Student: The target is a DUF5666 domain-containing protein from Lichenibacterium. Its site mixes greasy side chains with charged ones and exposed backbone. How does a binder cover the former without stranding the polar groups?

Target: MSDTVTLSGTVADVFAHRFTLKGEGGTVLADLGPKGAERIRLAPGDVVTVTGDAKPSEIKVRTVLRAGETVEVPQGPKPHGKPHGRPGDRSEAA

Starting 66-residue minibinder: SLTNFITDIMKVKNYVVFKIKDGTYYFANKKTQKYKRVKPSKQRLFEKYMKKGNAKKIAKELEKEQ

Backbone model:
């Protein structure tokens, strides 16, 4: 919970999976990560609200709200196995 | 409040170099996506070149930081 921030502003620069967000309090660097950048393509002039984790020099983005739509950025590899009802997974008697 | 607000930024070749509110310089490599704090011993040098807008000297120093 610590270091989570929510910032609103206008996208200024976009480069690879990072962008700068110009808000009322100033400009920050935000990082979508490669997978986040595939899920949402931001452009200069976009007005967004970003929620993410504050790092010493940037924000690691968790969510982006743009035009009423919220996009979640994949947070990293916590692939819980797929314990669904696959035929091979019925050996859970253990 | 956040302390990581950007107060100066330069885009040169494959790099973005930026200064945050506390005066510290960082850079990100747009191709490799690595991002690092400029070494403490180089902070004043980056400040000098960034204030002058000397992108060529910044790029030269960044190639050494790889």
């Amino acid at each position: 919970m610590s270091d989570t921030v929510t910032l609103s502003g206008t996208v200024a620069d976009v480069f690879a999976h990072r962008f700068t967000l110009k808000g009322e309090g100033g400009t920050v660097l935000a990082d979508l990560g490669p997978k986040g950048a595939e899920r949402i393509r931001l452009a200069p002039g976009d007005v967004v609200t970003v929620t993410g984790d504050a790092k010493p020099s940037e924000i690691k983005v968790r969510t982006v709200l743009r035009a009423g739509e919220t996009v979640e950025v994949p947070q990293g590899p916590k692939p819980h196995g797929k314990p669904h009802g696959r035929p091979g997974d019925r050996s859970e008697a253990a | 409040s956040l302390t990581n607000f950007i107060t100066d930024i330069m885009k040169v070749k494959n790099y973005v170099v930026f200064k945050i509110k506390d005066g510290t310089y960082y850079f990100a490599n747009k191709k490799t996506q690595k991002y690092k704090r400029v070494k403490p011993s180089k902070q004043r040098l980056f400040e000098k070149y960034m204030k002058k807008g000397n992108a060529k000297k910044i790029a030269k120093e960044l190639e050494k930081e790889q």

Tutor: We can only compare predictions, since every structure and binding effect here is computed rather than measured. Each candidate adds mutations to the best design so far.

Student: I need a binder at least as good as the start. Does Phe5Ser/Ile20Leu clear that bar?

Tutor: Yes, it is predicted to roughly match it, so the start stays. Ser5 only grazes the target's Gly25 to Val28 stretch, which Phe5 covers, while Leu20 sits closer against target Ser57. Loss and gain may cancel.

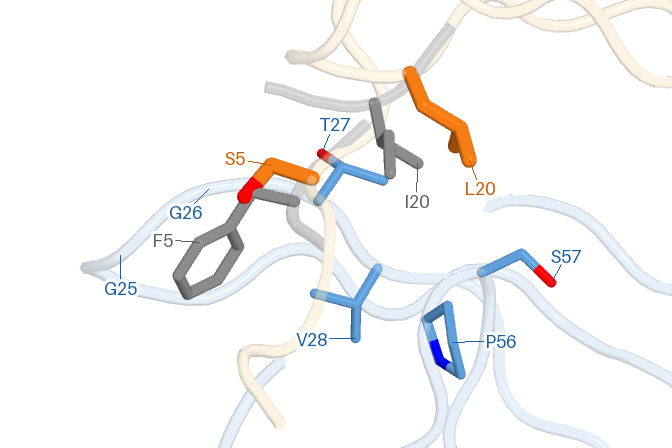
Phe5Ser/Ile20Leu near target Gly25 to Val28 and Ser57, with old side chains gray, new ones orange and target residues blue. Dashes in these pictures mark polar contacts in a single prediction; some don't hold up in repeat predictions, and the text doesn't count them.

Student: Does Phe5Tyr/Tyr26Trp bring about stronger binding?

Tutor: Yes, stronger binding is predicted, and both mutations carry forward. Loop residue Tyr5 covers the same target stretch, and strand residue Trp26 still meets target Ser57. Binder Leu2 also reaches target Ile59. Larger rings may fill space better, but neither earns separate credit.

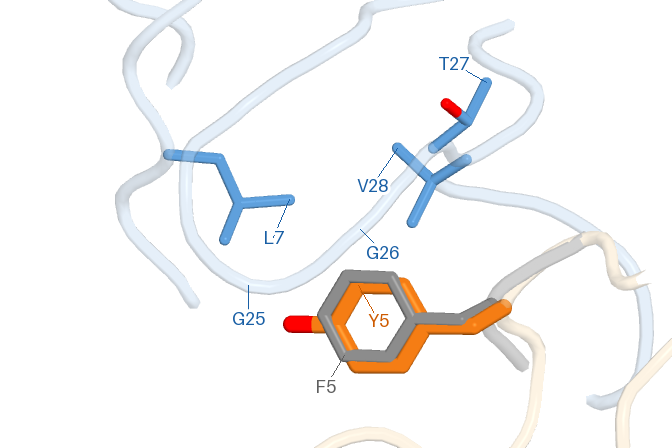
Phe5Tyr beside target Leu7 and Gly25 to Val28.

Student: True or false: Leu2Met/Ile6Val would outperform the best design so far.

Tutor: False, it is expected to underperform. Met2 gives up target Leu7 and Ile59. Val6 keeps the backbone hydrogen bond to target Thr27 but no longer reaches Leu29. Reduced hydrophobic contact is the likely cost.

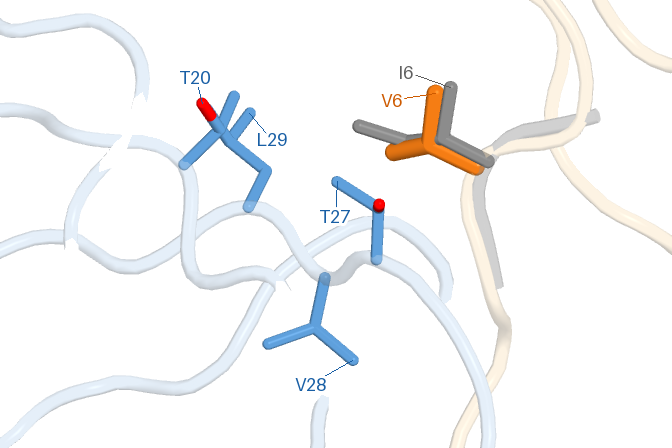
Ile6Val beside target Thr27, Val28 and Leu29.

Student: Does Asn4Leu/Ile6Met/Ile20Gly strengthen or weaken the complex?

Tutor: It weakens it greatly in the prediction, leaving no reliable placement. Asn4's hydrogen bonds to the target backbone, Ile6's fit at target Thr27 to Leu29 and Ile20's contact with target Ser57 are all at stake, so the cause is unclear.

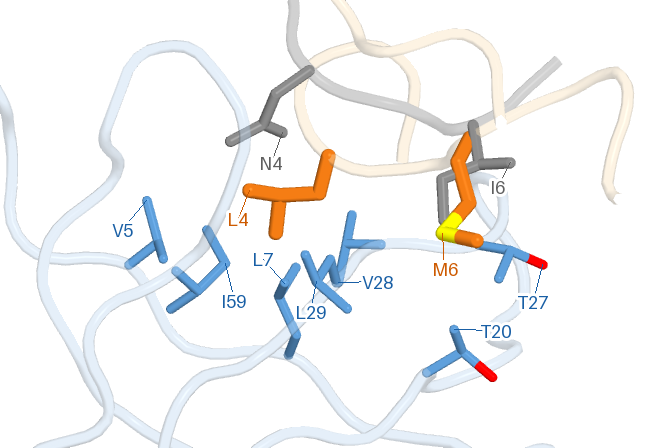
Asn4Leu/Ile6Met laid onto the earlier design's pose, near target Thr27 to Leu29 and Ile59.

Student: Estimate whether Asn4Met/Ile20Asn improves, impairs or maintains binding.

Tutor: It likely impairs predicted binding. Met4 trades hydrogen bonds to the backbone of target Lys55 and Glu58 for contact with Ala54 and Ser57 to Ile59. Asn20 hardly reaches target Ser57, and binder Leu2 loses target Ile59. The new packing apparently doesn't compensate.

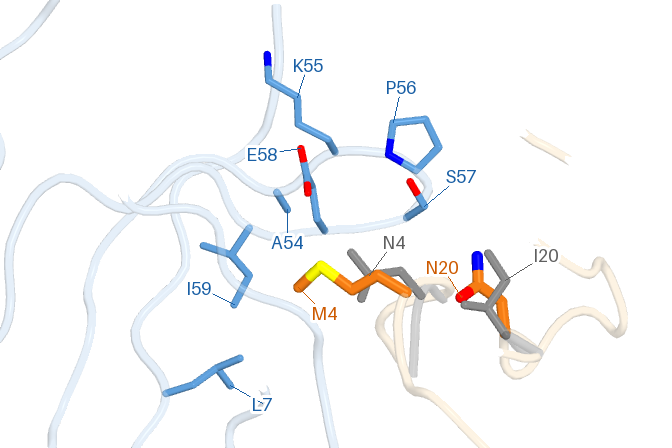
Asn4Met/Ile20Asn near target Ala54 to Ile59.

Student: Is Asn4Tyr/Val16Gln at least as good as the best design so far?

Tutor: Yes, it is predicted to surpass it by far, and both carry forward. Tyr4 also forfeits those hydrogen bonds, but spans target Val28, Ala54, Ser57 and Ile59, a largely nonpolar surface suited to a ring. Strand residue Gln16 stays against target Phe15 and adds a hydrogen bond to Asp13. Either could contribute.

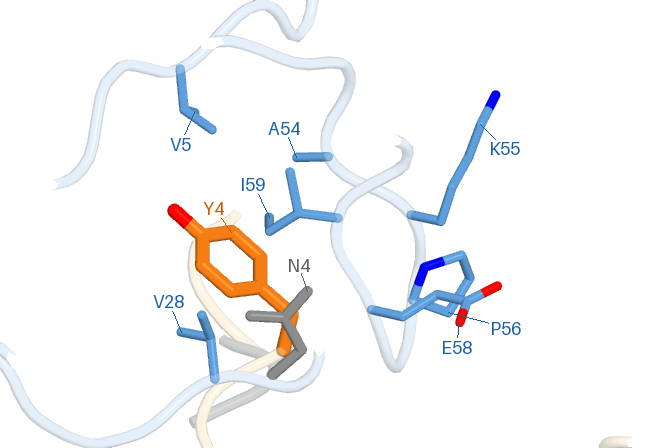
Asn4Tyr among target Val28, Ala54 and Ile59.

Student: Does Thr3Ile/Tyr4Trp give stronger binding?

Tutor: No, predicted binding weakens sharply. Ile3 finds target Val5 and Leu7, but Trp4 lies against target Pro56 and Ser57, abandoning Val28, Ala54 and Ile59. The larger ring may not fit tyrosine's place.

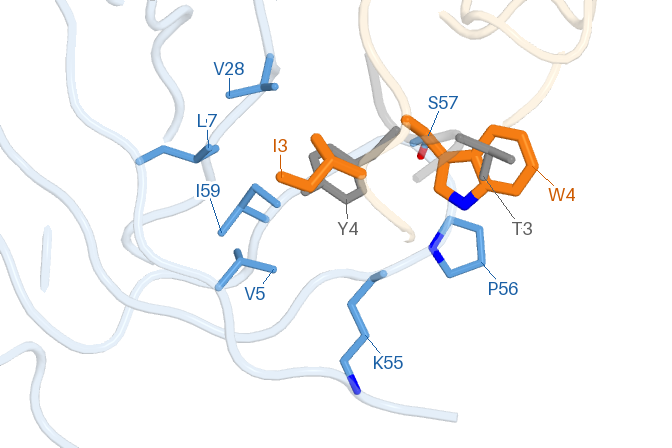
Thr3Ile/Tyr4Trp near target Val5, Leu7, Pro56 and Ser57.

Student: True or false: Thr3Asn/Gln16Val would beat the best design so far.

Tutor: False, it is predicted to fall far behind. Asn3, like threonine, only brushes target Pro56. Val16 keeps target Phe15 but cannot hydrogen-bond to Asp13. Binder Phe18 also loses target Phe15, and binder Tyr35 loosens at target Ser57, so the damage may be distributed.

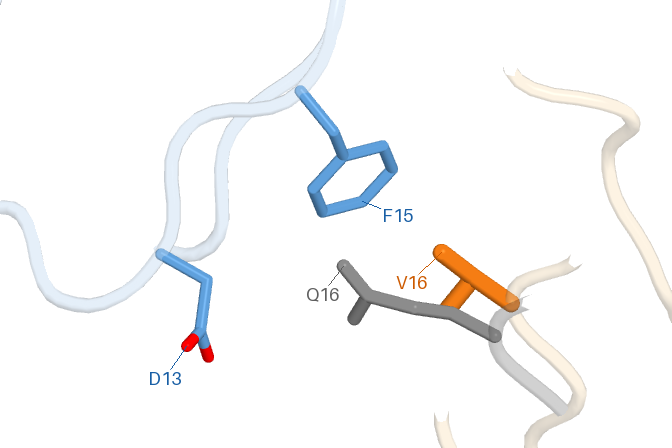
Gln16Val beside target Asp13 and Phe15.

Student: Does Tyr5Asp/Trp26Phe/Met50Phe strengthen or weaken the complex?

Tutor: It is predicted to weaken it severely, with no dependable binding arrangement. Asp5 puts a charge where a ring covered target Gly25, Gly26 and Val28, a plausible penalty. But binder residue 26 also shrinks beside target Ser57, and replacing Met50, a helix residue off the interface, could disturb the fold.

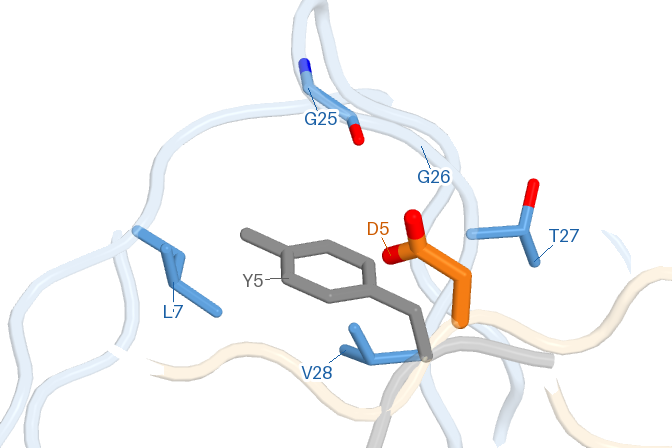
Tyr5Asp beside target Gly25 to Val28.

Student: What is your estimate for Tyr5Asn/Lys39Tyr?

Tutor: It likely impairs modelled binding greatly. The binder shifts: Asn5 hydrogen-bonds to the backbone of target Thr27 and Pro56, while Tyr4 leaves target Ala54, Ser57 and Ile59. Loop residue Tyr39 scarcely meets the target. The new bonds seem a poor exchange for ring packing.

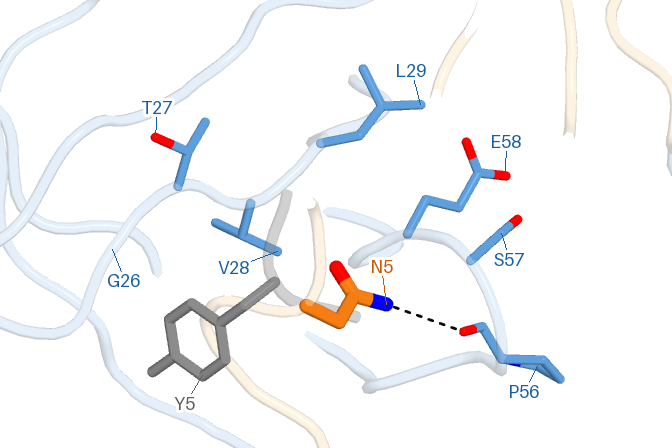
Tyr5Asn near target Thr27, Val28 and Pro56.

Student: Does Trp26Phe/Gln33Glu at least equal the best design so far?

Tutor: Yes, it about matches it in the prediction, and is not kept. Phe26 still meets target Ser57. Strand residue Glu33 touches target His17 but loses the hydrogen bond to it and the contact with Ala16. A new backbone bond from binder Tyr4 to target Pro56 may compensate.

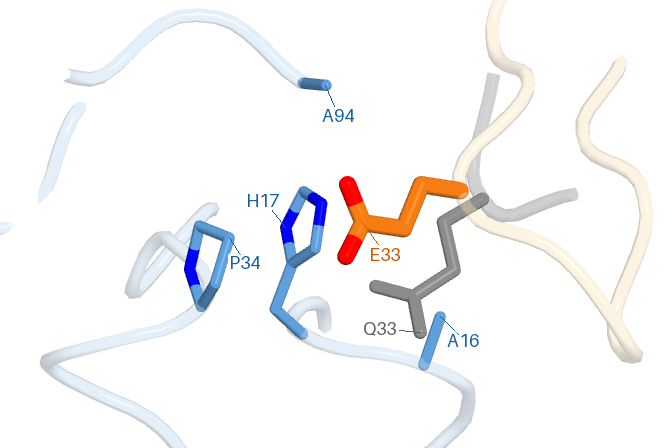
Gln33Glu beside target Ala16 and His17.

Student: Does Lys11Ala/Lys30Leu bring about stronger binding?

Tutor: No, computed binding weakens greatly. Strand residue Ala11 cannot make lysine's salt bridge with target Asp13, while loop residue Leu30 rests against target Phe15 as lysine did. The lost charge pair is the clearest suspect.

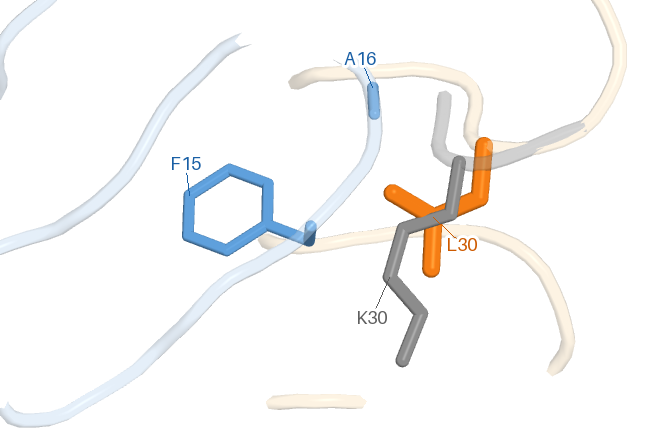
Lys30Leu beside target Phe15 and Ala16.

Student: True or false: Gln33Met/Tyr35Phe would outperform the best design so far.

Tutor: False, it is expected to do far worse. Both retain their packing, but Met33 loses the hydrogen bond to target His17, and Phe35 those to target Ser57. Since Glu33 also loses the former at little apparent cost, I suspect the missing hydroxyl.

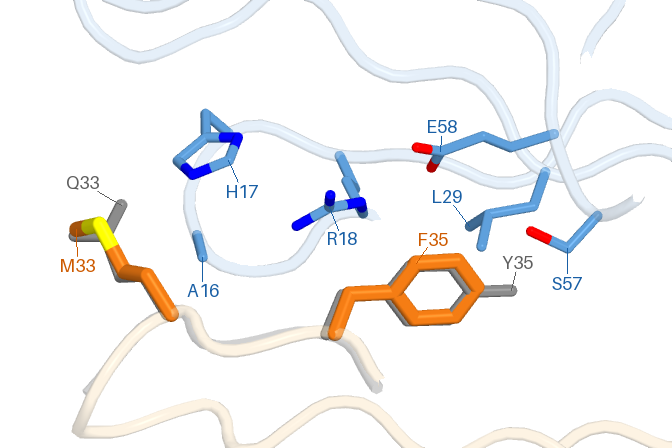
Gln33Met/Tyr35Phe near target His17, Arg18 and Ser57.

Student: Does Thr3Val/Tyr5Met strengthen or weaken the complex?

Tutor: It weakens the modelled complex. Val3 remains marginal at target Pro56, and Met5 keeps target Gly26 but loses Gly25 and Val28. Glycines leave backbone exposed, which a flat ring probably covers better than a flexible chain.

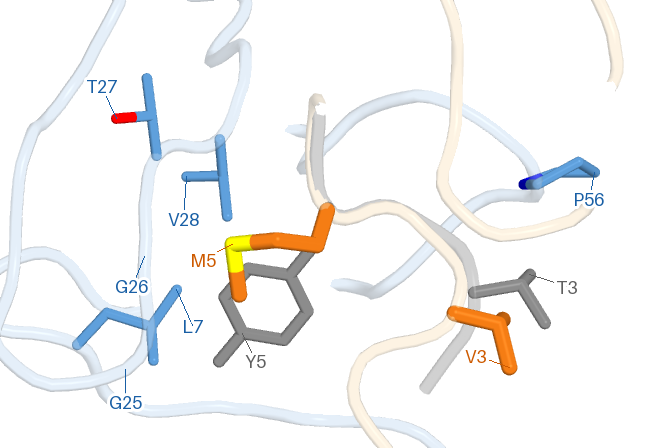
Thr3Val/Tyr5Met near target Gly25 to Val28 and Pro56.

Student: Would Lys11Ser/Ile20Met improve, impair or maintain binding?

Tutor: It likely impairs it, by the prediction. Met20 preserves the contact with target Ser57, though binder Tyr4 loses its own. Ser11 is short and uncharged, and the salt bridge to target Asp13 disappears again.

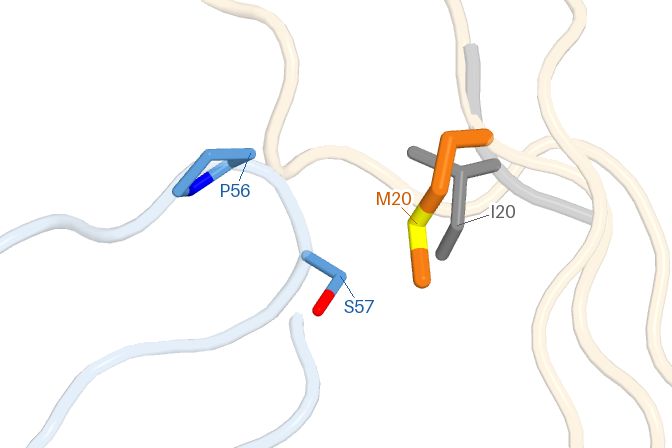
Ile20Met beside target Pro56 and Ser57.

Student: Does Ile20Leu/Tyr35Asn hold its own against the best design so far?

Tutor: No, it is predicted to fall far short. Leu20 still meets target Ser57. Asn35 hydrogen-bonds to target Ser57 and Glu58 but lacks the ring's contact with Arg18 and Leu29. Binder Phe18 and Gln33 also lose target Phe15 and Ala16, respectively, so lost packing may matter in this combination.

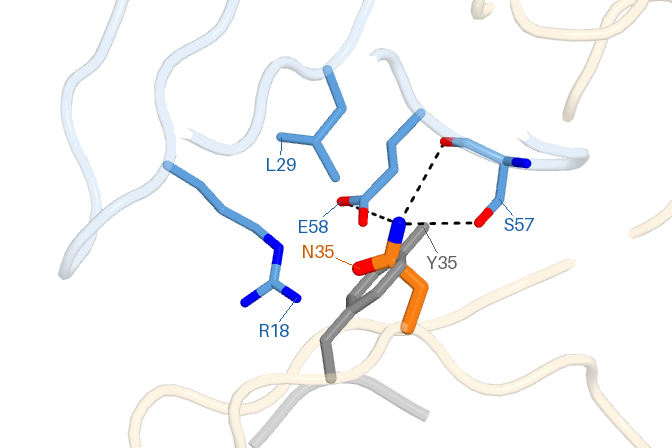
Tyr35Asn among target Arg18, Leu29, Ser57 and Glu58.

Student: Does Gln16Val/Gln33Gly/Tyr35Asn give stronger binding?

Tutor: Yes, stronger binding is predicted, and all three carry forward. Val16 keeps target Phe15 without bonding to Asp13, and Asn35 keeps a hydrogen bond to target Ser57. Gly33 trades side-chain contacts at target Ala16 and His17 for a backbone hydrogen bond to Arg18, while binder Ala28 gains target Phe15. Gln16Val and Tyr35Asn each appeared in much poorer candidates, so context matters. Perhaps the smaller residues together let this strand settle closer.

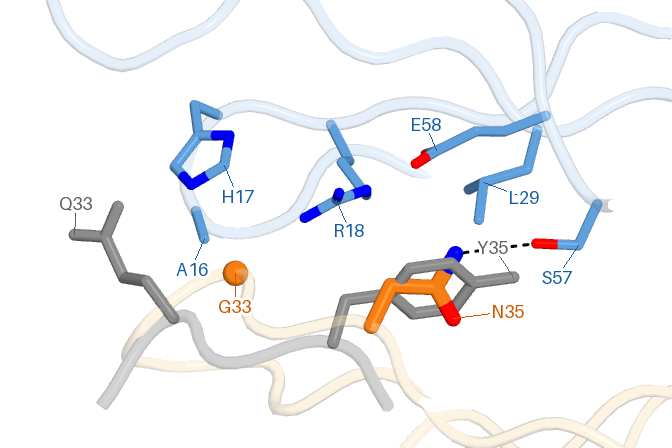
Gln33Gly/Tyr35Asn near target His17, Arg18 and Ser57.

Student: True or false: Lys11Thr/Ile20Leu would outperform the best design so far.

Tutor: False, it is predicted to underperform. Leu20 holds target Ser57, but Thr11 loses target Asp13, and binder Tyr4 slips off target Glu58. The missing positive charge again looks responsible.

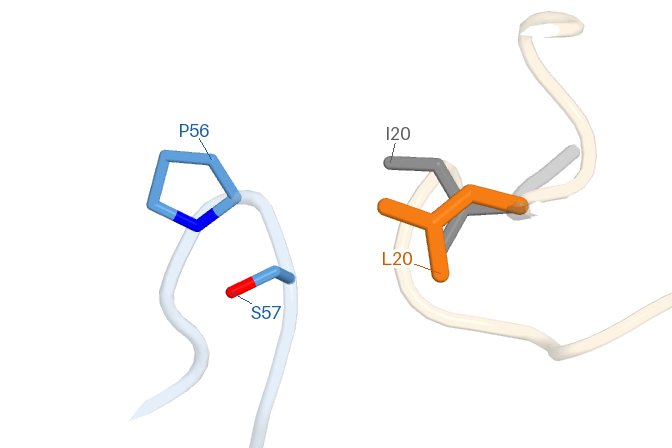
Ile20Leu beside target Pro56 and Ser57.

Student: Does Tyr5Ser/Lys11Tyr strengthen or weaken the complex?

Tutor: It is expected to weaken it. Ser5 only skims target Gly25 to Val28, and binder Tyr4 loses target Ile59. Tyr11 hydrogen-bonds to target Asp13, but without charge pairing. Serine at binder position 5 was tolerated earlier, so I cannot blame it alone.

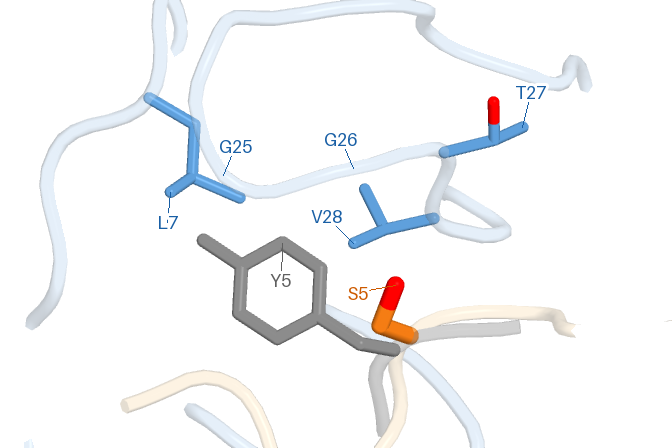
Tyr5Ser beside target Gly25 to Val28.

Student: Which design is best overall?

Tutor: The one carrying Asn4Tyr/Phe5Tyr/Tyr26Trp/Gln33Gly/Tyr35Asn, with position 16 back to valine. It is predicted to bind far better than the start, through a confidently modelled interface.

Final sequence: SLTYYITDIMKVKNYVVFKIKDGTYWFANKKTGKNKRVKPSKQRLFEKYMKKGNAKKIAKELEKEQ

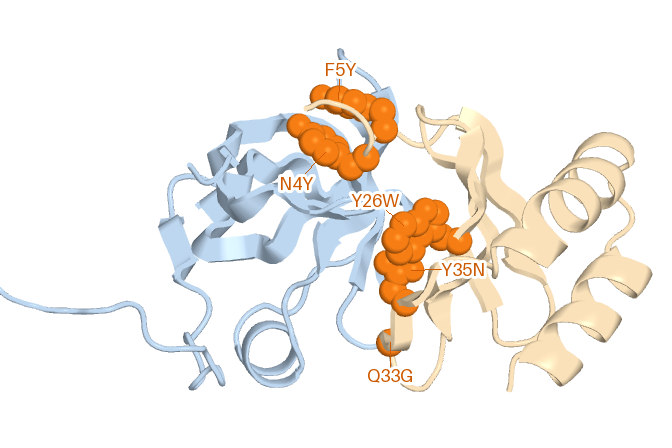
The final complex, with the target pale blue, the binder pale orange and side chains that differ from the start as orange spheres.

Student: So what does this target want from a binder?

Tutor: The predictions favor a hydrophobic loop: Tyr4 across target Val28, Ala54 and Ile59, a ring at position 5 over target Gly25 and Gly26, and Ile6 reaching target Leu29 while pairing with Thr27's backbone. They favor Lys11 opposite target Asp13, with binder Val16, Ala28 and Lys30 around target Phe15. Target Ser57 seems to suit an aliphatic residue at binder position 20, an aromatic at 26 and a hydrogen-bonding side chain at 35. Asn35 fares well in company with Val16 and Gly33, whose backbone bonds to target Arg18.

Because mutations come in groups, the cautions are inferences. The predictions disfavor removing the charge at binder position 11, tryptophan at 4, aspartate, asparagine or methionine at 5, shortening Ile6, and phenylalanine at 35.